Our target was a translation elongation factor-like protein. The site was a patch of beta strands, largely hydrophobic in the middle and bordered by loops rich in polar and charged residues.

Target sequence: MEEEQAQKDFGEEVGKVTHFFANINVAVIKLTEGELEDGDTIRIKGATTDFEQDVKSMQIDHEDIEKAEKGQEFGMKVKDRVRKHDKVYKT

We began with this helical minibinder of 89 residues: SLRRIKRIVRRELERMFAGMTNEEIERWNERRIERFDRLMDRLREAVEERREAGADPEEVDAQQEAANQLVYFFFNVWIIVRTIIFKRQ

The two are predicted to dock like this:
């Protein structure tokens, strides 16, 4: 699960997509391991999804947060479509 | 104000959830969002049909913006529900 392979190094898996609001390009992400902070780089990967982006504007309770904790679900703008169950890796 | 509306929504959701387990709340929320997603798909298609039919671009853009505002509202409600569930654990 967590161990990285020499030919495909996605980084540490930290979460998964639980929903996507297509009109506004906001993904809801549940952090399942580790932590995320503004400025980190993530990769979102699934069957039809594979891209990297910087973490910014994570939201809980309509408030921007700078750090997400294990178990939290938060919203984040994403630059491309994602799907439920896509995995999130911290790179 | 928007903050007042959010507080009212949270209070009503907490009242509704008082007799429900977190698992029941999650199922309720999943079904609500599935219905919302289907609604937004139909709305998006209708807006595009108007654009293809030659409707005034400014009117179509205004419809799209109104749809986006509805999506923002449902996103905010989604997060409130998830936060309620998280805090009850």
């Amino acid at each position: 699960m967590e161990e990285e392979q020499a030919q495909k190094d996605f980084g540490e898996e930290v979460g998964k997509v639980t929903h996507f609001f297509a009109n506004i390009n906001v993904a809801v992400i549940k952090l399942t391991e580790g932590e995320l902070e503004d400025g980190d780089t993530i990769r979102i990967k699934g069957a039809t999804t594979d891209f990297e982006q910087d973490v910014k504007s994570m939201q809980i309770d309509h408030e921007d947060i700078e750090k997400a904790e294990k178990g939290q679900e938060f919203g984040m703008k994403v630059k491309d479509r994602v799907r439920k169950h896509d995995k999130v890796y911290k790179t | 104000s928007l903050r007042r509306i959010k507080r009212i929504v949270r209070r009503e959701l907490e009242r509704m959830f008082a007799g429900m387990t977190n698992e029941e709340i999650e199922r309720w929320n999943e079904r609500r969002i599935e219905r919302f997603d289907r609604l937004m798909d139909r709305l998006r298609e209708a807006v595009e049909e108007r654009r293809e039919a030659g409707a005034d671009p400014e009117e179509v853009d205004a419809q799209q913006e109104a749809a986006n505002q509805l999506v923002y509202f449902f996103f905010n409600v989604w997060i409130i529900v998830r936060t309620i569930i998280f805090k009850r654990q």

Every structure and every effect on binding here was computed, not measured.

In the starting model, binder helix 3 laid V71, F75, W78 and I79 across a surface that included target F21, I24, V26 and V28. Helix 2 reached target H19, F21, N23 and K84, and helix 1 touched target H62. Each round made one change to the best design so far, which we'll call the reference.

## Round 1: I79L

I79L, in helix 3, was predicted to leave the stability of the complex about the same. Isoleucine had rested against target V28, I60 and F74, whereas leucine leaned toward target Q59. Binder F75 also traded target V28 for I24. An equally large hydrophobic side chain apparently found a comparable fit, and we kept isoleucine.

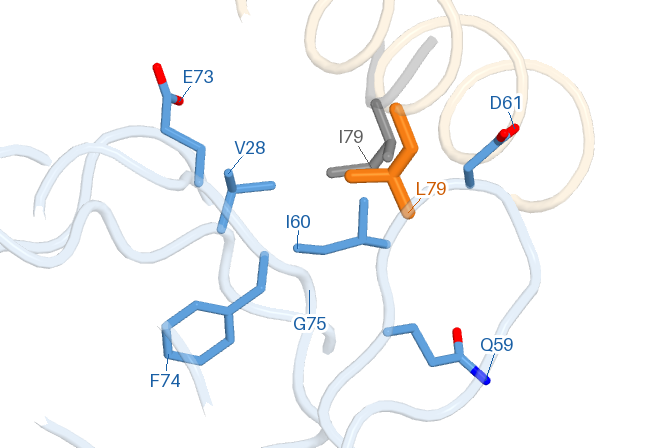
I79L near target V28, Q59, I60 and F74, with the old side chain gray, the new one orange and target residues blue. Dashes in these pictures mark polar contacts in a single prediction; the discussion ignores those that don't recur across predictions.

## Round 2: F75M

F75M made little difference to predicted stability. Methionine still covered target F21, V26 and V28 in the middle of the site, but not G75, and binder V71, W78 and F86 gave up some contact. A long, nonpolar chain seemed a passable substitute for the ring, which we retained.

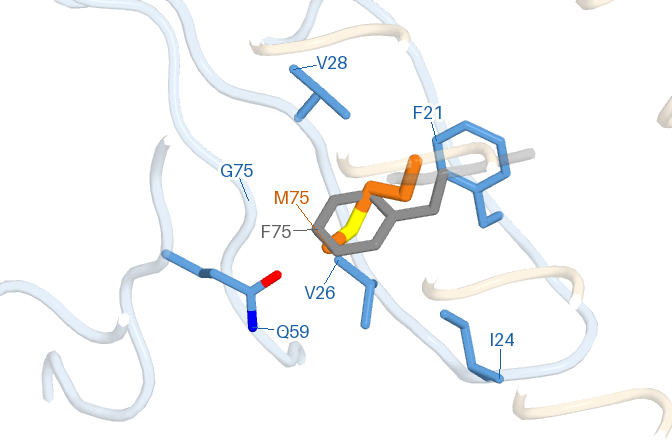
F75M among target F21, V26, V28 and G75.

## Round 3: F75N

At the same position, F75N was predicted to destabilize the complex. The variant could not be placed reliably, so its contacts were unknown. A small amide was presumably a poor partner for the hydrophobic surface that phenylalanine and methionine had both covered.

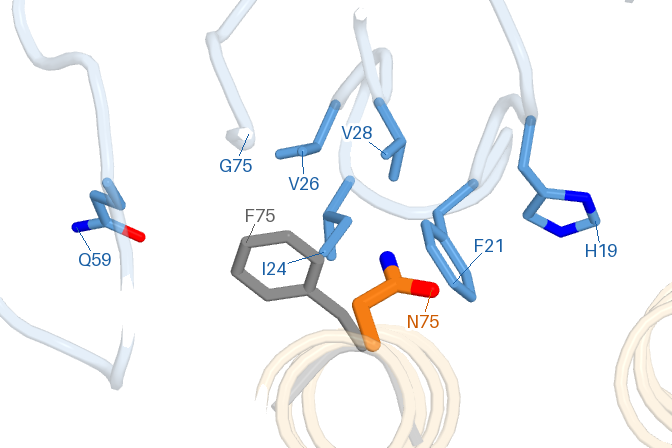
F75N, laid onto the earlier design's pose, with target F21, V26, V28 and G75.

## Round 4: N68R

N68R, earlier in helix 3, was computed to be roughly neutral and was not kept. Asparagine had hydrogen-bonded to target N23 and touched I24, while arginine only grazed them. Binder L2 gained a contact with target H62, which may have offset the loss.

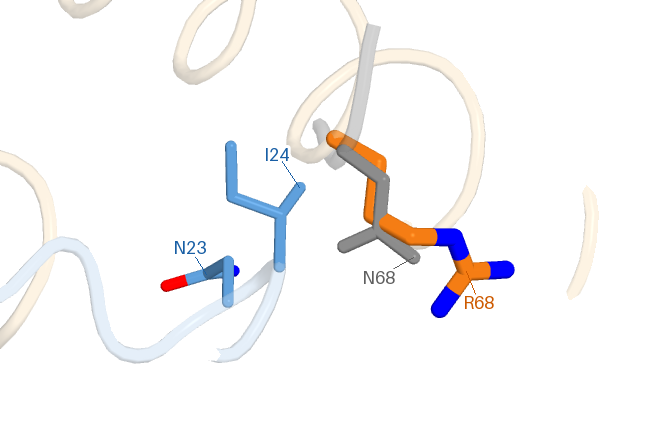
N68R beside target N23 and I24.

## Round 5: T83R

For T83R, the prediction was a less stable complex. Threonine, late in helix 3, had sat against target D61. You might expect arginine to pair with that acid, but no dependable binding arrangement emerged, leaving the cause unclear.

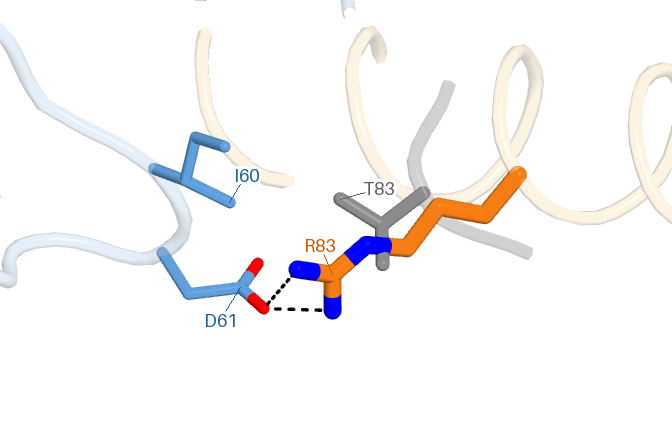
T83R with target I60 and D61.

## Round 6: N76Y

N76Y was predicted neither to stabilize nor to destabilize the complex appreciably. Tyrosine still lay against the target's loop residue H62, without asparagine's hydrogen bond. Its broader surface perhaps compensated, and asparagine stayed.

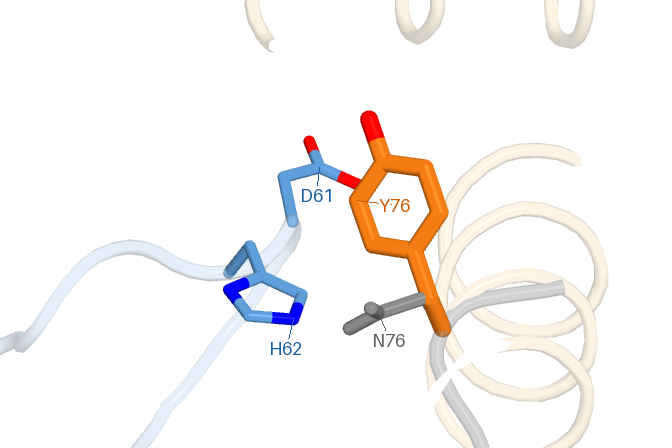
N76Y next to target D61 and H62.

## Round 7: I79V

The modelled complex was destabilized by I79V. Valine, one carbon smaller, may have fallen short of target V28, I60 and F74, where isoleucine had rested. The variant's placement was too uncertain to confirm that.

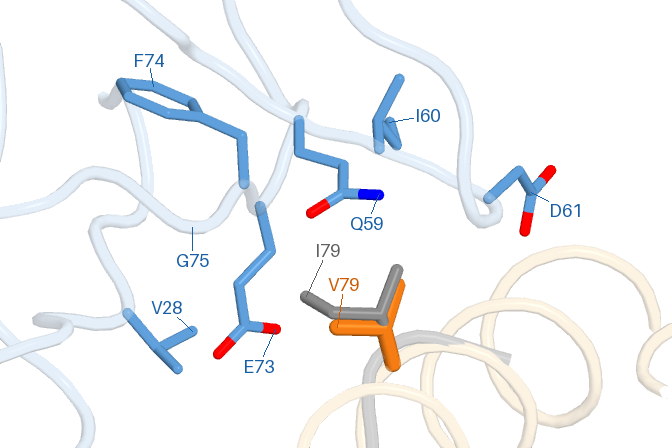
I79V with target V28, I60 and F74.

## Round 8: W78Y

W78Y was predicted to stabilize the complex greatly, and the variant became our reference. Tyrosine met the same target strand residues as tryptophan: H19, F21 and V28. The smaller ring with its hydroxyl may have suited this partly polar spot, but the contacts alone did not explain the gain.

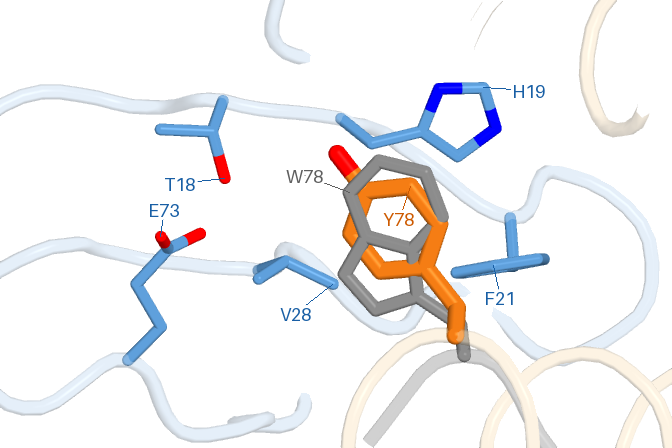
W78Y against target H19, F21 and V28.

## Round 9: D37N

With Y78 in place, D37N in helix 2 lowered the predicted stability. Both side chains hydrogen-bonded to target H19, so no lost contact accounted for it. Possibly the charged aspartate was the better partner for histidine.

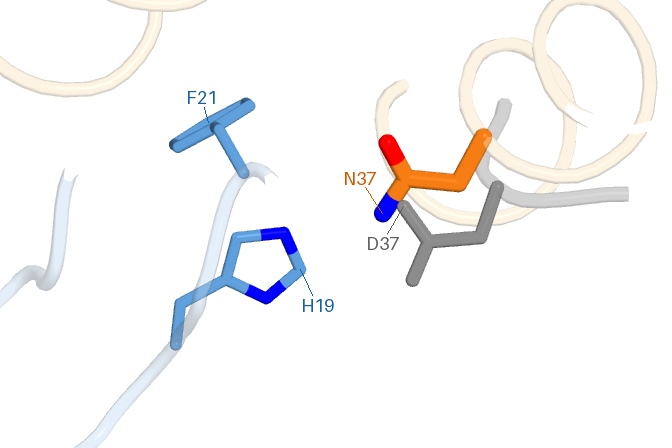
D37N near target H19 and F21.

## Round 10: I79V

I79V, now alongside binder Y78, was again predicted to destabilize the complex. This time we could see valine only skimming target V28, I60, D61 and E73. Since leucine had been tolerated earlier, the position seemed to need enough hydrophobic bulk to reach the target.

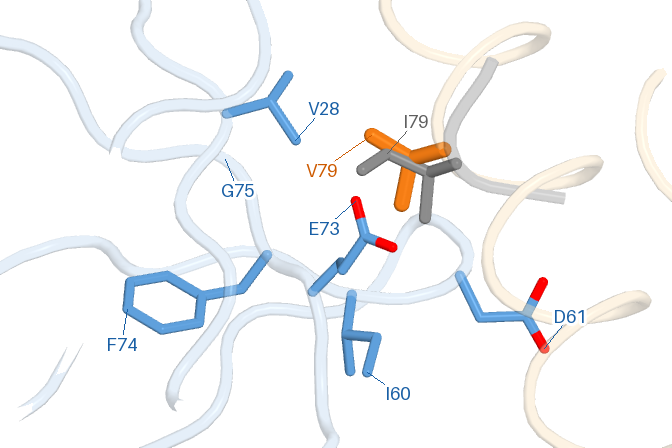
I79V among target V28, I60, D61 and E73.

## Round 11: F86R

Near the end of helix 3, F86R was computed to be destabilizing. Arginine kept the contacts with target G71 and Q72 and added a hydrogen bond to the G71 backbone, but binder N68 lost its bond to target N23. The new bond apparently could not make up for that loss or for the missing ring.

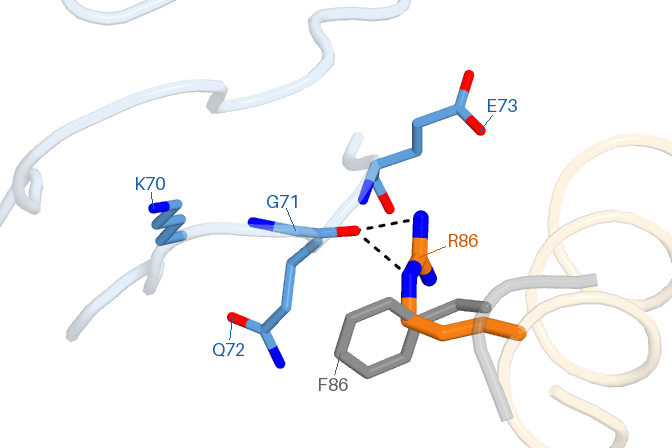
F86R beside target G71 and Q72.

## Round 12: K6L

K6L, in helix 1, brought a large predicted stabilization, and we carried it forward. Lysine had touched target D61 and H62 and hydrogen-bonded to the D61 backbone. Leucine kept only the H62 contact. Elsewhere, though, binder Y72 gained hydrogen bonds to target Q59 and H62, and binder N68 settled against target N23. The benefit may therefore have been partly indirect, through better seating of helix 3.

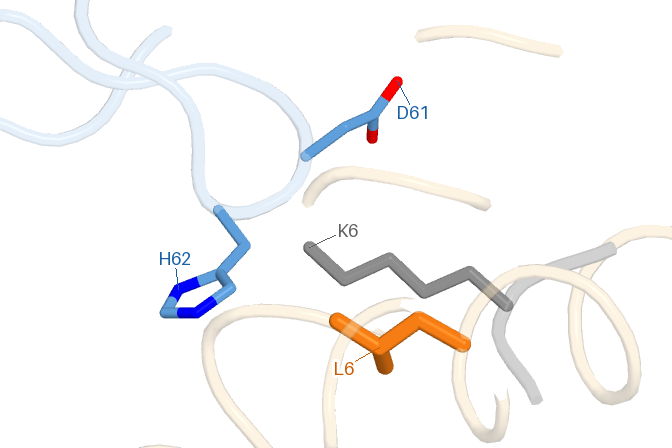
K6L with target D61 and H62.

## Round 13: I80N

Against the reference carrying L6 and Y78, I80N left predicted stability essentially unchanged. Isoleucine had only brushed target D61, while asparagine lay against it and formed a hydrogen bond. That bond may merely have replaced bonds to water, and the change was not adopted.

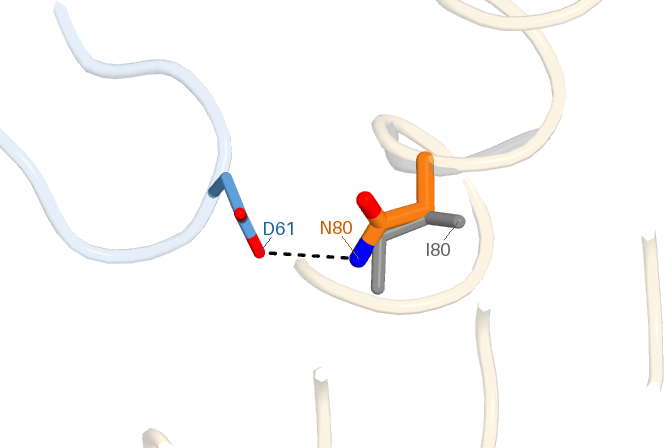
I80N next to target D61.

## Round 14: F75T

F75T was predicted to destabilize the complex severely. Phenylalanine had spanned target F21, V26, V28 and G75, but threonine reached only F21, and binder N68 lost its packing against target N23. Taken with methionine and asparagine, this suggested a need for a large nonpolar side chain.

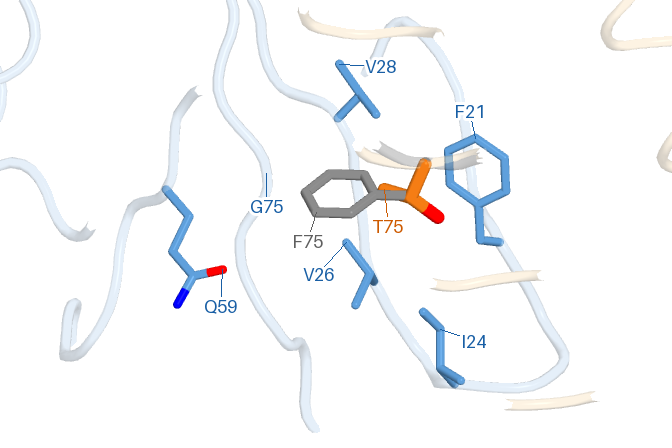
F75T among target F21, V26, V28 and G75.

## Round 15: N76T

Predicted stability held about level with N76T, so the reference stood. Asparagine had rested on target H62 and hydrogen-bonded to its backbone. Threonine scarcely reached it, while binder F75 picked up target Q59. As with tyrosine, the hydrogen bond looked dispensable.

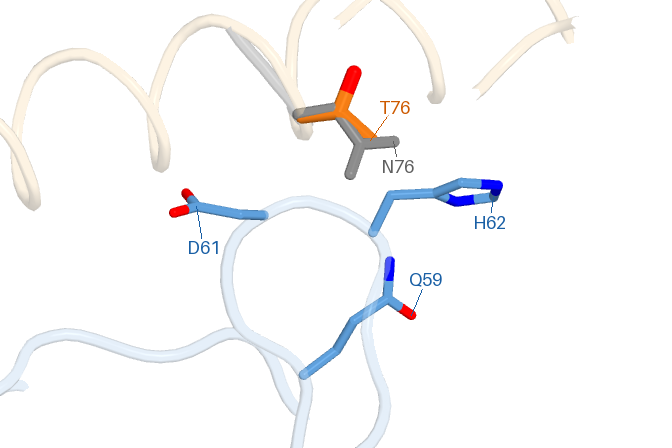
N76T near target Q59, D61 and H62.

## Round 16: V71L

V71L destabilized the predicted complex. Valine, in helix 3, had nestled among target F21, N23 and I24. Leucine touched only I24, and binder N68 lost both its hydrogen bond and its packing with target N23. The longer side chain probably fitted this corner poorly and disturbed its neighbor.

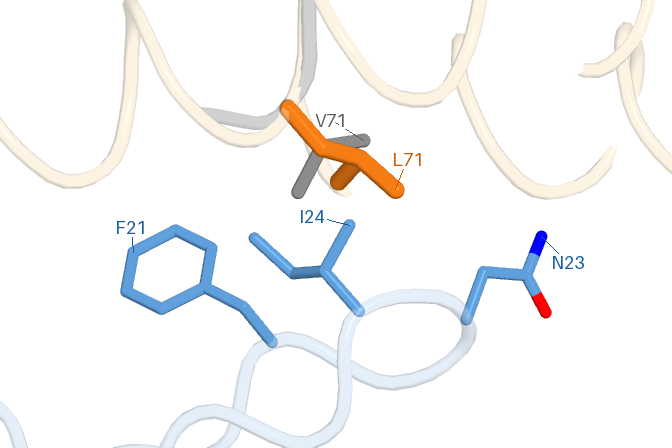
V71L with target F21, N23 and I24.

## Round 17: R44N

R44N, in helix 2, was predicted to stabilize the complex and joined the reference. Asparagine preserved arginine's hydrogen bond to target N23, while target I24 gained contact with binder F75 and lost it with binder N68. A shorter side chain may have made the bond while giving up less flexibility.

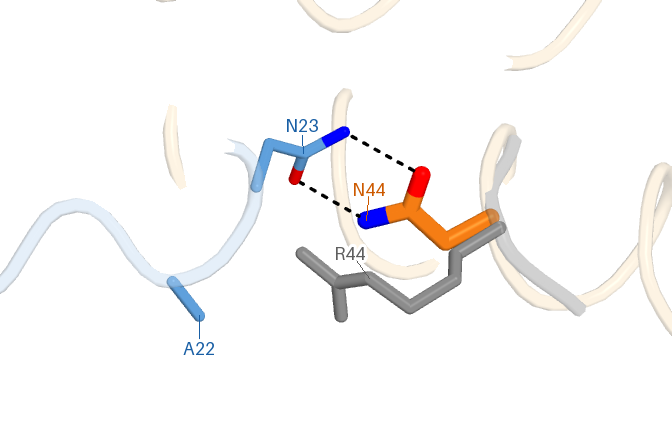
R44N beside target A22 and N23.

## What the target wanted

The best design overall combined K6L/R44N/W78Y and was predicted, with a confidently modelled interface, to form a far more stable complex than the start.

Final sequence: SLRRILRIVRRELERMFAGMTNEEIERWNERRIERFDRLMDRLNEAVEERREAGADPEEVDAQQEAANQLVYFFFNVYIIVRTIIFKRQ

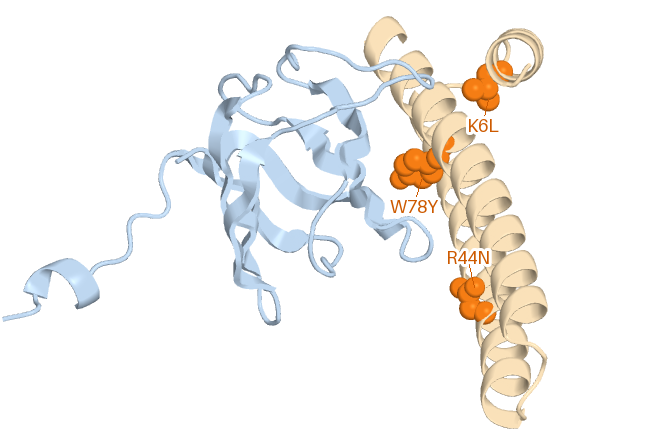
The final complex, with the target pale blue, the binder pale orange and the side chains changed by K6L/R44N/W78Y as orange spheres.

So what did the predictions favor? At the center, they favored well-sized side chains on binder helix 3, covering the hydrophobic patch around target F21 and V28. That meant phenylalanine or methionine at 75, tyrosine over tryptophan at 78, isoleucine or leucine at 79, and compact valine at 71.

Around that core, they preferred binder L6 against target H62, binder D37 at target H19, binder N44 at target N23, and binder F86 over target G71 and Q72. Binder positions 68, 76 and 80 tolerated the substitutes tried, and an added hydrogen bond was no guarantee of a gain.

The choices to avoid in the binder, by these predictions, were small polar residues at 75, valine at 79, leucine at 71, asparagine at 37, and arginine at 83 or 86.